# Worked Problems in Nanobody Design: Gripping a Cold-Shock Domain

Target, a cold-shock DNA-binding domain protein from Paenibacillus (possibly one domain of a longer chain): MEAETSSKRLTGTVRKFNDPKGYGFVDVDGTGERLFFHINESIEPGLGWLSYGERISFEIGEDAKGRNHAVKIKLIGGRK

Binder, the starting nanobody (VHH): QVQLQESGGGLVQPGGSLRLSCAASGSLSDDDLVGWYRQVPGKERELVATIYDEDITIFADSARGRFTISRGNAKNTVYLQMNNLKPEDTAVYYCWSAEDPFSSDDTWGQGTQVTVSS

Modelled complex:
């Protein structure tokens, strides 16, 4: 039996993604916050891009520049 | 190579407004992130606001609702409108740009002092 310390997971909608550079922006449900993310923070194997309107789950982390960004990114419901 | 120059800082009373301007020496791409950081002595620089393209904006919690960010008609200028200023907004404000927010190729201005004091 494993006990895990739960982390707060949030959900949101992708607003833009710069595919060549691998970064984008997500609008957080419920709060009106907008966060940066880099696709390298995805924990789904092989996920290399996202599109406007796609739904993701994530946690909030702080990057080396002191900005909040989305980390541990997963697609909600898979890609259709 | 783009160079950034801030203007518009100064001394203002609490509740007042200032508009900061940032002029770039070259063209800024629509894909460049442009924005403002601030630094209080003894603390790390913190994000205030950033704009990507013409319609994607991000604000720090402390700025949301009081500050707005826009690009000028010429694509070499960015503005930070600061309203309802508070003493805790006192800092050096830096214009900032990057082609990629997660790379180390950031460009910074020289800074402009904003002082909010009665």
């Amino acid at each position: 039996m494993e006990a895990e310390t739960s982390s707060k997971r949030l959900t949101g909608t992708v607003r833009k993604f710069n595919d060549p550079k691998g970064y984008g922006f997500v609008d957080v449900d419920g709060t009106g916050e907008r966060l940066f993310f880099h696709i390298n923070e995805s924990i789904e194997p092989g996920l290399g891009w996202l599109s406007y309107g796609e739904r993701i789950s994530f946690e909030i982390g702080e990057d080396a520049k002191g900005r909040n960004h989305a980390v541990k990114i997963k697609l909600i419901g898979g890609r259709k | 190579q783009v160079q950034l120059q801030e203007s518009g800082g100064g001394l203002v009373q609490p509740g007042g407004s200032l508009r900061l301007s940032c002029a770039a020496s070259g063209s800024l791409s629509d894909d460049d992130l442009v924005g403002w950081y601030r630094q209080v002595p003894g603390k790390e620089r913190e994000l205030v606001a950033t704009i990507y393209d013409e319609d994607i904006t991000i604000f720090a919690d402390s700025a949301r609702g009081r500050f707005t960010i826009s690009r000028g008609n010429a694509k070499n200028t960015v503005y930070l409108q600061m309203n309802n200023l508070k003493p805790e907004d006192t800092a050096v404000y830096y214009c900032w740009s990057a082609e990629d927010p997660f790379s180390s190729d950031d460009t910074w201005g020289q800074g402009t002092q904003v002082t909010v004091s009665s």

Residues are numbered sequentially along each chain. All structures and binding outcomes here are computed estimates, and only experiments could confirm them.

## The site

Cold-shock domains typically bind single-stranded nucleic acids through an aromatic, positively charged face. The nanobody sits on such a surface, made mostly of strands. The target offers aromatic Y23, F25, F36 and F37, with basic K16, K21, R34, K65 and R67 around them.

In the starting model, binder CDR2 supplies greasy I56 and I58, aromatic Y52, and acidic D53 and D55, which both pair with target K16. Binder CDR3 supplies P101 and F102 over the aromatic patch, while D106 forms a salt bridge with target K65. From CDR1, L33 packs on F25 and F36. This nanobody is the first working design.

## T57S + I58L

Q: Describe the change in predicted affinity resulting from T57S + I58L. In CDR2, T57 makes a backbone H-bond to target R34, and I58 packs on F25, R34 and F36.

A: Predicted affinity holds steady, and the working design stays as it was. S57 keeps the backbone H-bond. L58 keeps its predecessor's contacts and adds L35. Both swaps preserve polarity and approximate size, which probably explains the small effect.

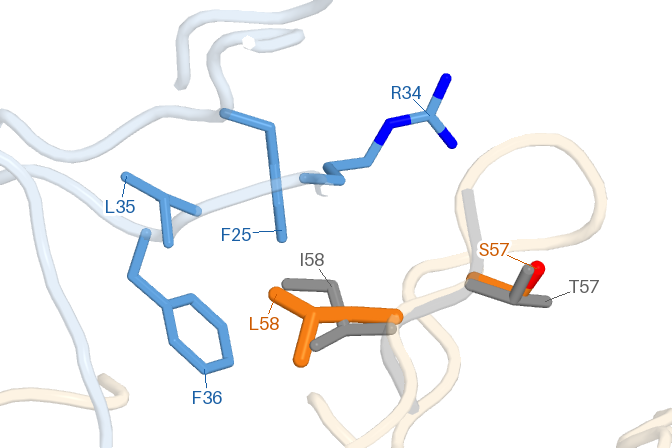
Close-up of T57S and I58L near target F25, R34, L35 and F36, with old side chains gray, new ones orange and target residues blue. Throughout, dashed lines are the polar contacts of just the one model drawn; some don't hold up in repeat predictions, and the text doesn't count them.

## D53E + F102Y

Q: Would D53E + F102Y strengthen how the binder grips the target? D53 in CDR2 forms a salt bridge with K16; F102 in CDR3 packs on Y23, F36, F37, H38 and H69.

A: Yes, the mutant is predicted to bind better, and both substitutions carry forward. E53 keeps the salt bridge. Y102 keeps the packing, and its side chain adds H-bonds to H69 and to the backbone of F37 and H38. D100 now packs on Y23, while D55 loses its K16 bridge. Tyrosine's added hydroxyl is a likely contributor, though the two substitutions are not separated.

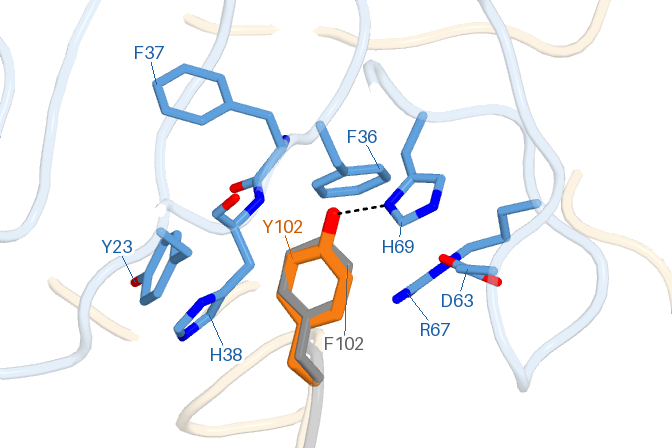
Close-up of F102Y among target residues including Y23, F36, F37, H38 and H69.

## Y52K + Y102W

Q: Would Y52K + Y102W help or hurt the interaction with the target? Y52 in CDR2 packs on K16, Y23 and F25. Y102 has the packing and side-chain H-bonds just described.

A: Hurt, and by a large margin in the prediction; the working design is retained. The model finds no reliable placement for the mutant, so new contacts cannot be read. K52 would bring positive charge close to K16, and W102 would lack tyrosine's hydroxyl. Either could contribute.

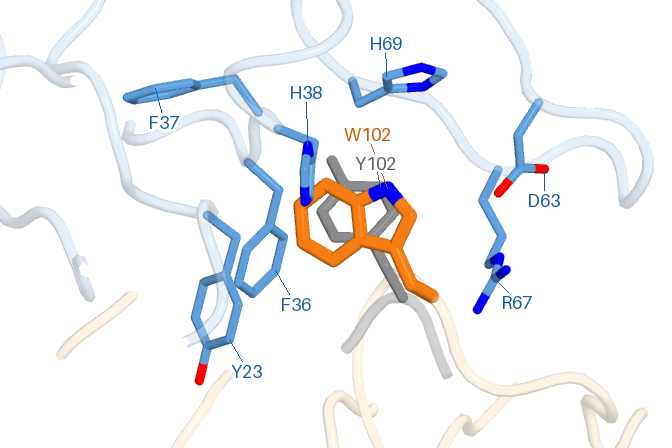
Close-up of Y102W among target residues including Y23, F36, F37, H38 and H69.

## D55Y + I56P

Q: Would D55Y + I56P leave the binder binding the target any differently from the working design? In CDR2, D55 now forms a salt bridge with R15, and I56 packs on R15, K16, F25 and R34.

A: Yes, far more weakly by prediction, so neither substitution is kept. The mutant's binding arrangement is left unresolved. Y55 cannot supply the negative charge that pairs with R15, a plausible part of the loss; the share due to P56 is unknown.

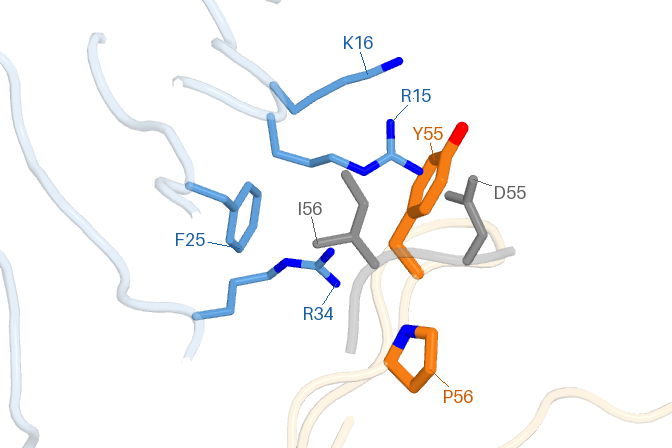
Close-up of D55Y and I56P near target R15, K16, F25 and R34, with the mutant laid onto the earlier design's pose.

## D100Y + P101A

Q: Hey, D100Y + P101A: good idea or bad idea for binding? In CDR3, D100 packs on K21 and Y23. P101 packs on Y23 and F36 and makes backbone H-bonds to K65 and R67.

A: Bad idea; predicted binding drops sharply, and the working design stands. No trustworthy interface emerges. The mutant gives up an acid beside basic K21 and a rigid proline ring beside two aromatics. Either loss may matter.

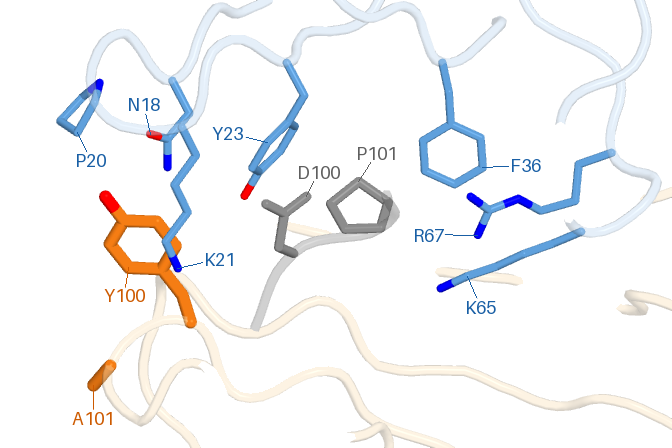
Close-up of D100Y and P101A near target residues including K21, Y23, F36, K65 and R67, with the mutant laid onto the earlier design's pose.

## Y52F + P101D

Q: Describe the change in predicted affinity resulting from Y52F + P101D. Y52 packs on K16, Y23 and F25; P101 packs on Y23 and F36, with backbone H-bonds to K65 and R67.

A: Predicted affinity falls steeply, and the working design is unchanged. The mutant's docking stays uncertain. F52 loses only a hydroxyl, whereas D101 puts a charge where a nonpolar ring met aromatics. The second change looks more disruptive, but the pair does not prove it.

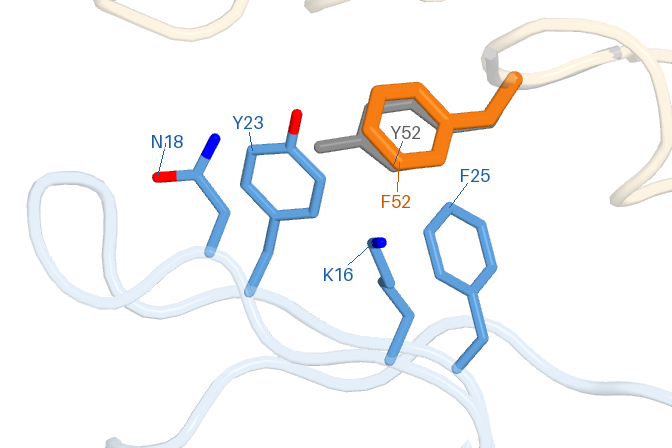
Close-up of Y52F near target K16, N18, Y23 and F25, with the mutant laid onto the earlier design's pose.

## D100Q + P101Q

Q: Would D100Q + P101Q strengthen how the binder grips the target? D100 packs on K21 and Y23, and P101 holds the same packing and backbone H-bonds as before.

A: No, the grip is predicted to be much weaker, and the working design remains. The model commits to no binding pose. Q100 removes the negative charge near K21, and Q101 replaces a nonpolar ring with a flexible polar chain. These are possible causes, not separable ones.

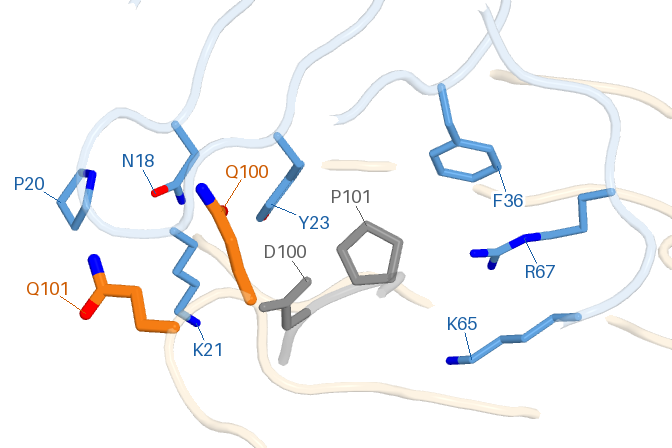
Close-up of D100Q and P101Q near target residues including K21, Y23, F36, K65 and R67, with the mutant laid onto the earlier design's pose.

## D55G + P101V

Q: Would D55G + P101V help or hurt the interaction with the target? D55 forms a salt bridge with R15. P101 packs on Y23 and F36 and makes backbone H-bonds to K65 and R67.

A: Hurt, again severely in the prediction; both substitutions are dropped. There is no dependable model of the mutant's contacts. G55 has no side chain to pair with R15. V101 is nonpolar like proline but lacks its rigid ring, so the trouble could come from either position.

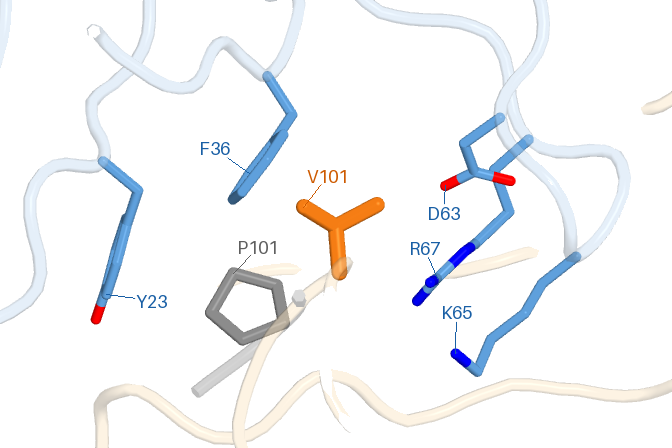
Close-up of P101V near target Y23, F36, D63, K65 and R67.

## Y52H + E99K

Q: Would Y52H + E99K leave the binder binding the target any differently from the working design? Y52 packs on K16, Y23 and F25. E99, in CDR3, makes a backbone H-bond to K21.

A: Yes, more strongly by prediction, and both substitutions join the working design. H52 still packs on K16 and F25 but leaves Y23. K99 keeps the backbone H-bond, and E53 now also packs on K16. These contacts do not clearly explain the gain.

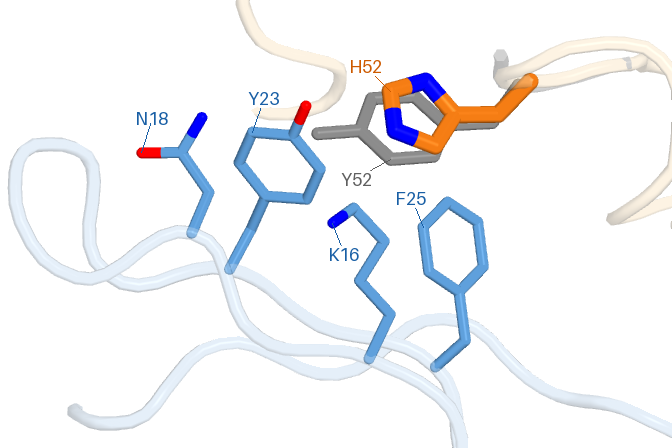
Close-up of Y52H near target K16, N18, Y23 and F25.

## I58V + D100N

Q: Hey, I58V + D100N: good idea or bad idea for binding? I58 packs on F25, R34, L35 and F36, while D100 packs on K21 and Y23.

A: Bad idea; predicted binding drops heavily, and the working design holds its place. The mutant's pose cannot be relied on. V58 is smaller and may fill the greasy contact less well; N100 loses the charge near K21. Their effects remain entangled.

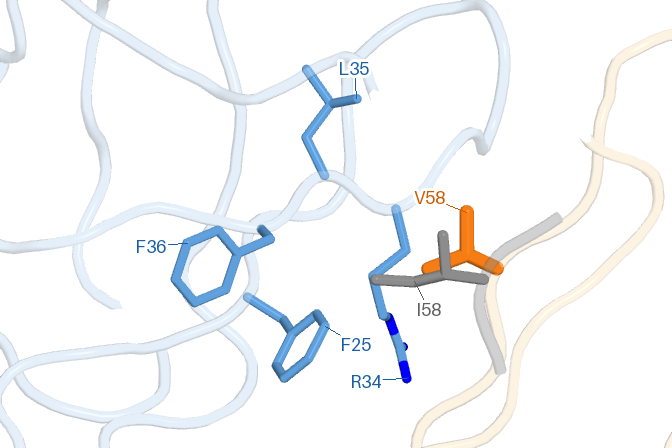
Close-up of I58V near target F25, R34, L35 and F36.

## T57Q + I58W

Q: Describe the change in predicted affinity resulting from T57Q + I58W. T57 makes a backbone H-bond to R34, and I58 packs on F25, R34, L35 and F36.

A: Predicted affinity falls by a wide margin, so the working design persists. How the mutant would sit is unclear. Both new side chains are much larger than the old ones, and crowding is a reasonable suspicion.

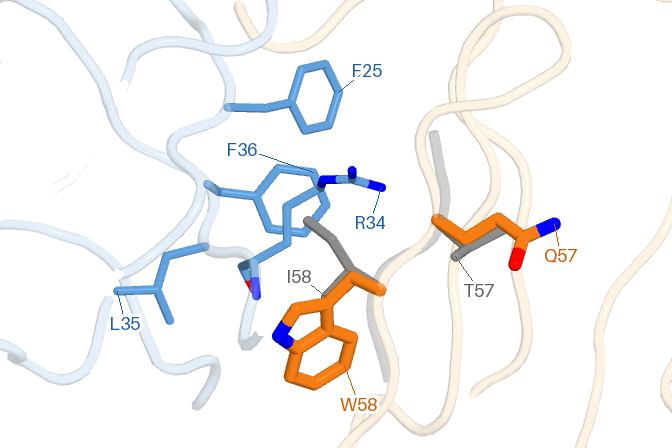
Close-up of T57Q and I58W near target F25, R34, L35 and F36, with the mutant laid onto the earlier design's pose.

## D55T + I58F

Q: Would D55T + I58F strengthen how the binder grips the target? D55 forms a salt bridge with R15; I58 packs on F25, R34, L35 and F36.

A: No, the predicted grip is far weaker, and the working design is kept. Here the binder shifts on the target. T55 only grazes R34, and F58 moves to R67 and N68. L33 loses Y23, T50 loses F36, and H52 loses K16. The lost acid and the bulkier ring may both favor the shift.

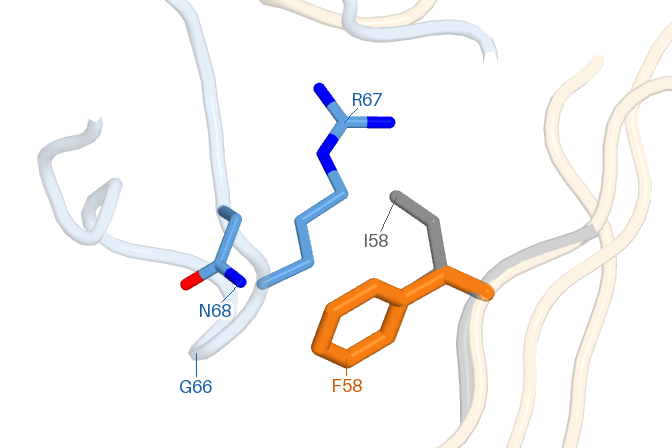
Close-up of I58F near target G66, R67 and N68, with the old binder laid onto the new pose.

## I58L + P101E

Q: Would I58L + P101E help or hurt the interaction with the target? I58 packs on F25, R34, L35 and F36. P101 packs on Y23 and F36, with backbone H-bonds to K65 and R67.

A: Hurt, with a large predicted loss; the working design survives intact. The mutant yields no settled interface. I58L was nearly neutral beside T57S in the starting design, so suspicion falls on P101E, which puts a charge against aromatics. The different background leaves some doubt.

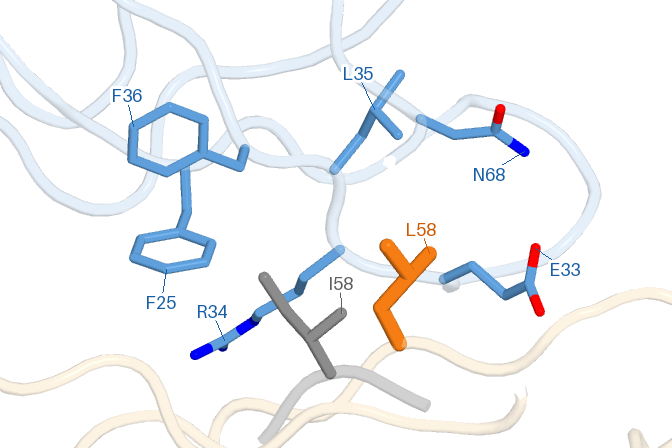
Close-up of I58L near target residues including F25, R34, L35 and F36.

## K99S + Y102K

Q: Would K99S + Y102K leave the binder binding the target any differently from the working design? K99 makes a backbone H-bond to K21. Y102 packs on Y23, F36, F37, H38 and H69, and its side chain H-bonds to H69 and the backbone of F37.

A: Yes, far more weakly by prediction, and neither substitution is adopted. The modelled complex is too uncertain to interpret. K102 lacks an aromatic ring for this patch, a likely problem, though K99S is not cleared.

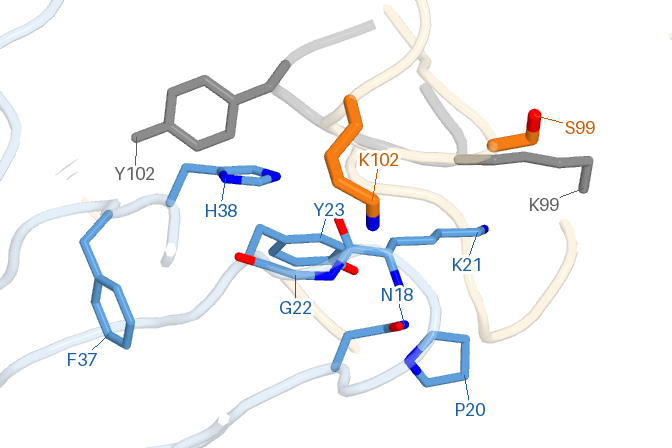
Close-up of K99S and Y102K near target residues including K21, Y23, F37 and H38, with the mutant laid onto the earlier design's pose.

## L33A + D106E

Q: Hey, L33A + D106E: good idea or bad idea for binding? L33 packs on Y23, F25 and F36, and D106 forms a salt bridge with K65.

A: Good idea, predicted affinity rises, and both substitutions carry forward. A33 has no steady target contact, but E106 keeps its salt bridge. L47 and H52 now pack on F36, and E53 H-bonds to Y23. In exchange, T50 leaves F36, H52 leaves K16, and E53 gives up its K16 salt bridge. The smaller A33 may let its neighbors resettle, but this is tentative.

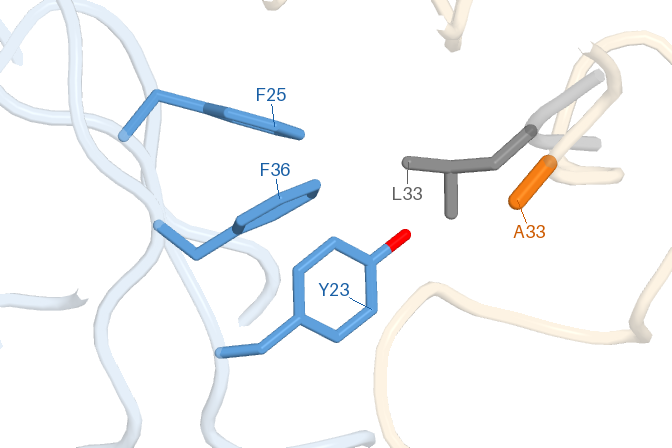
Close-up of L33A near target Y23, F25 and F36.

## I56T + Y102L

Q: Describe the change in predicted affinity resulting from I56T + Y102L. I56 packs on R15, K16, F25 and R34. Y102 packs on Y23, F36, F37 and H38, with side-chain H-bonds to H69 and the backbone of F37.

A: Predicted affinity falls drastically, and the working design stays. No firm contacts can be assigned. T56 is smaller and more polar than isoleucine, while L102 has neither ring nor hydroxyl. Both losses plausibly count.

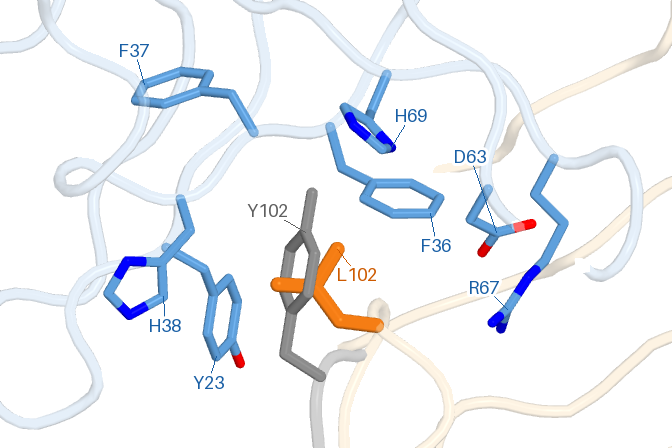
Close-up of Y102L among target residues including Y23, F36, F37, H38 and H69.

## The best design

The best design carries L33A, Y52H, D53E, E99K, F102Y and D106E. It is predicted to bind far more strongly than the starting nanobody, through a confidently modelled interface.

Best design, full sequence: QVQLQESGGGLVQPGGSLRLSCAASGSLSDDDAVGWYRQVPGKERELVATIHEEDITIFADSARGRFTISRGNAKNTVYLQMNNLKPEDTAVYYCWSAKDPYSSDETWGQGTQVTVSS

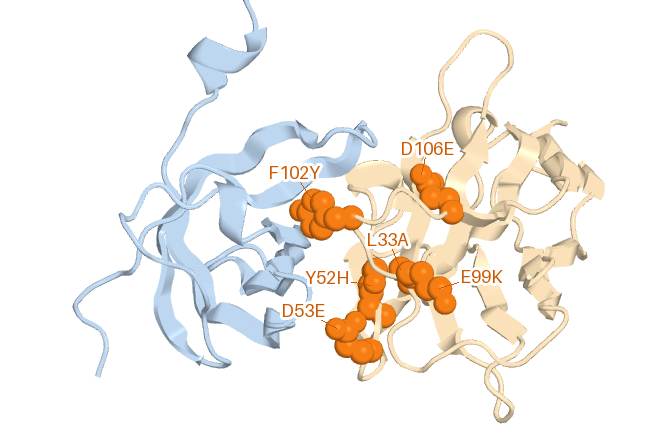
The whole final complex, with the target pale blue, the binder pale orange, and side chains that differ from the start shown as orange spheres.

## What this target wants from a binder

The predictions favor a CDR3 centered on P101 and Y102. Every replacement tried at P101 (A, D, Q, V or E) accompanies a large predicted loss, though always with a partner substitution. Position 102 favors an aromatic ring with a hydroxyl: F serves in the starting design, Y appears in a better one, and W, K and L all appear in much worse ones.

Acids suit the basic rim. D100 lies by K21, and Y, Q and N there all coincide with losses. E106 pairs with K65. D55 fares badly as Y, G or T, although in the final model neighboring E54 makes the salt bridges to R15 and K16.

In CDR2, medium-sized greasy side chains look best at 56 and 58. At 58, L is tolerated in one pairing, while V, W and F accompany losses. Position 57 accepts S, but Q arrives with a loss. Position 52 accepts H; K and F appear only in failing pairs.

What to avoid, then, is replacing P101, stripping acids from the basic rim, or putting oversized side chains at 58. One open question is D61, whose negative charge sits close to target E33 and was never varied. Because substitutions came in pairs, these lessons are leads to test one at a time.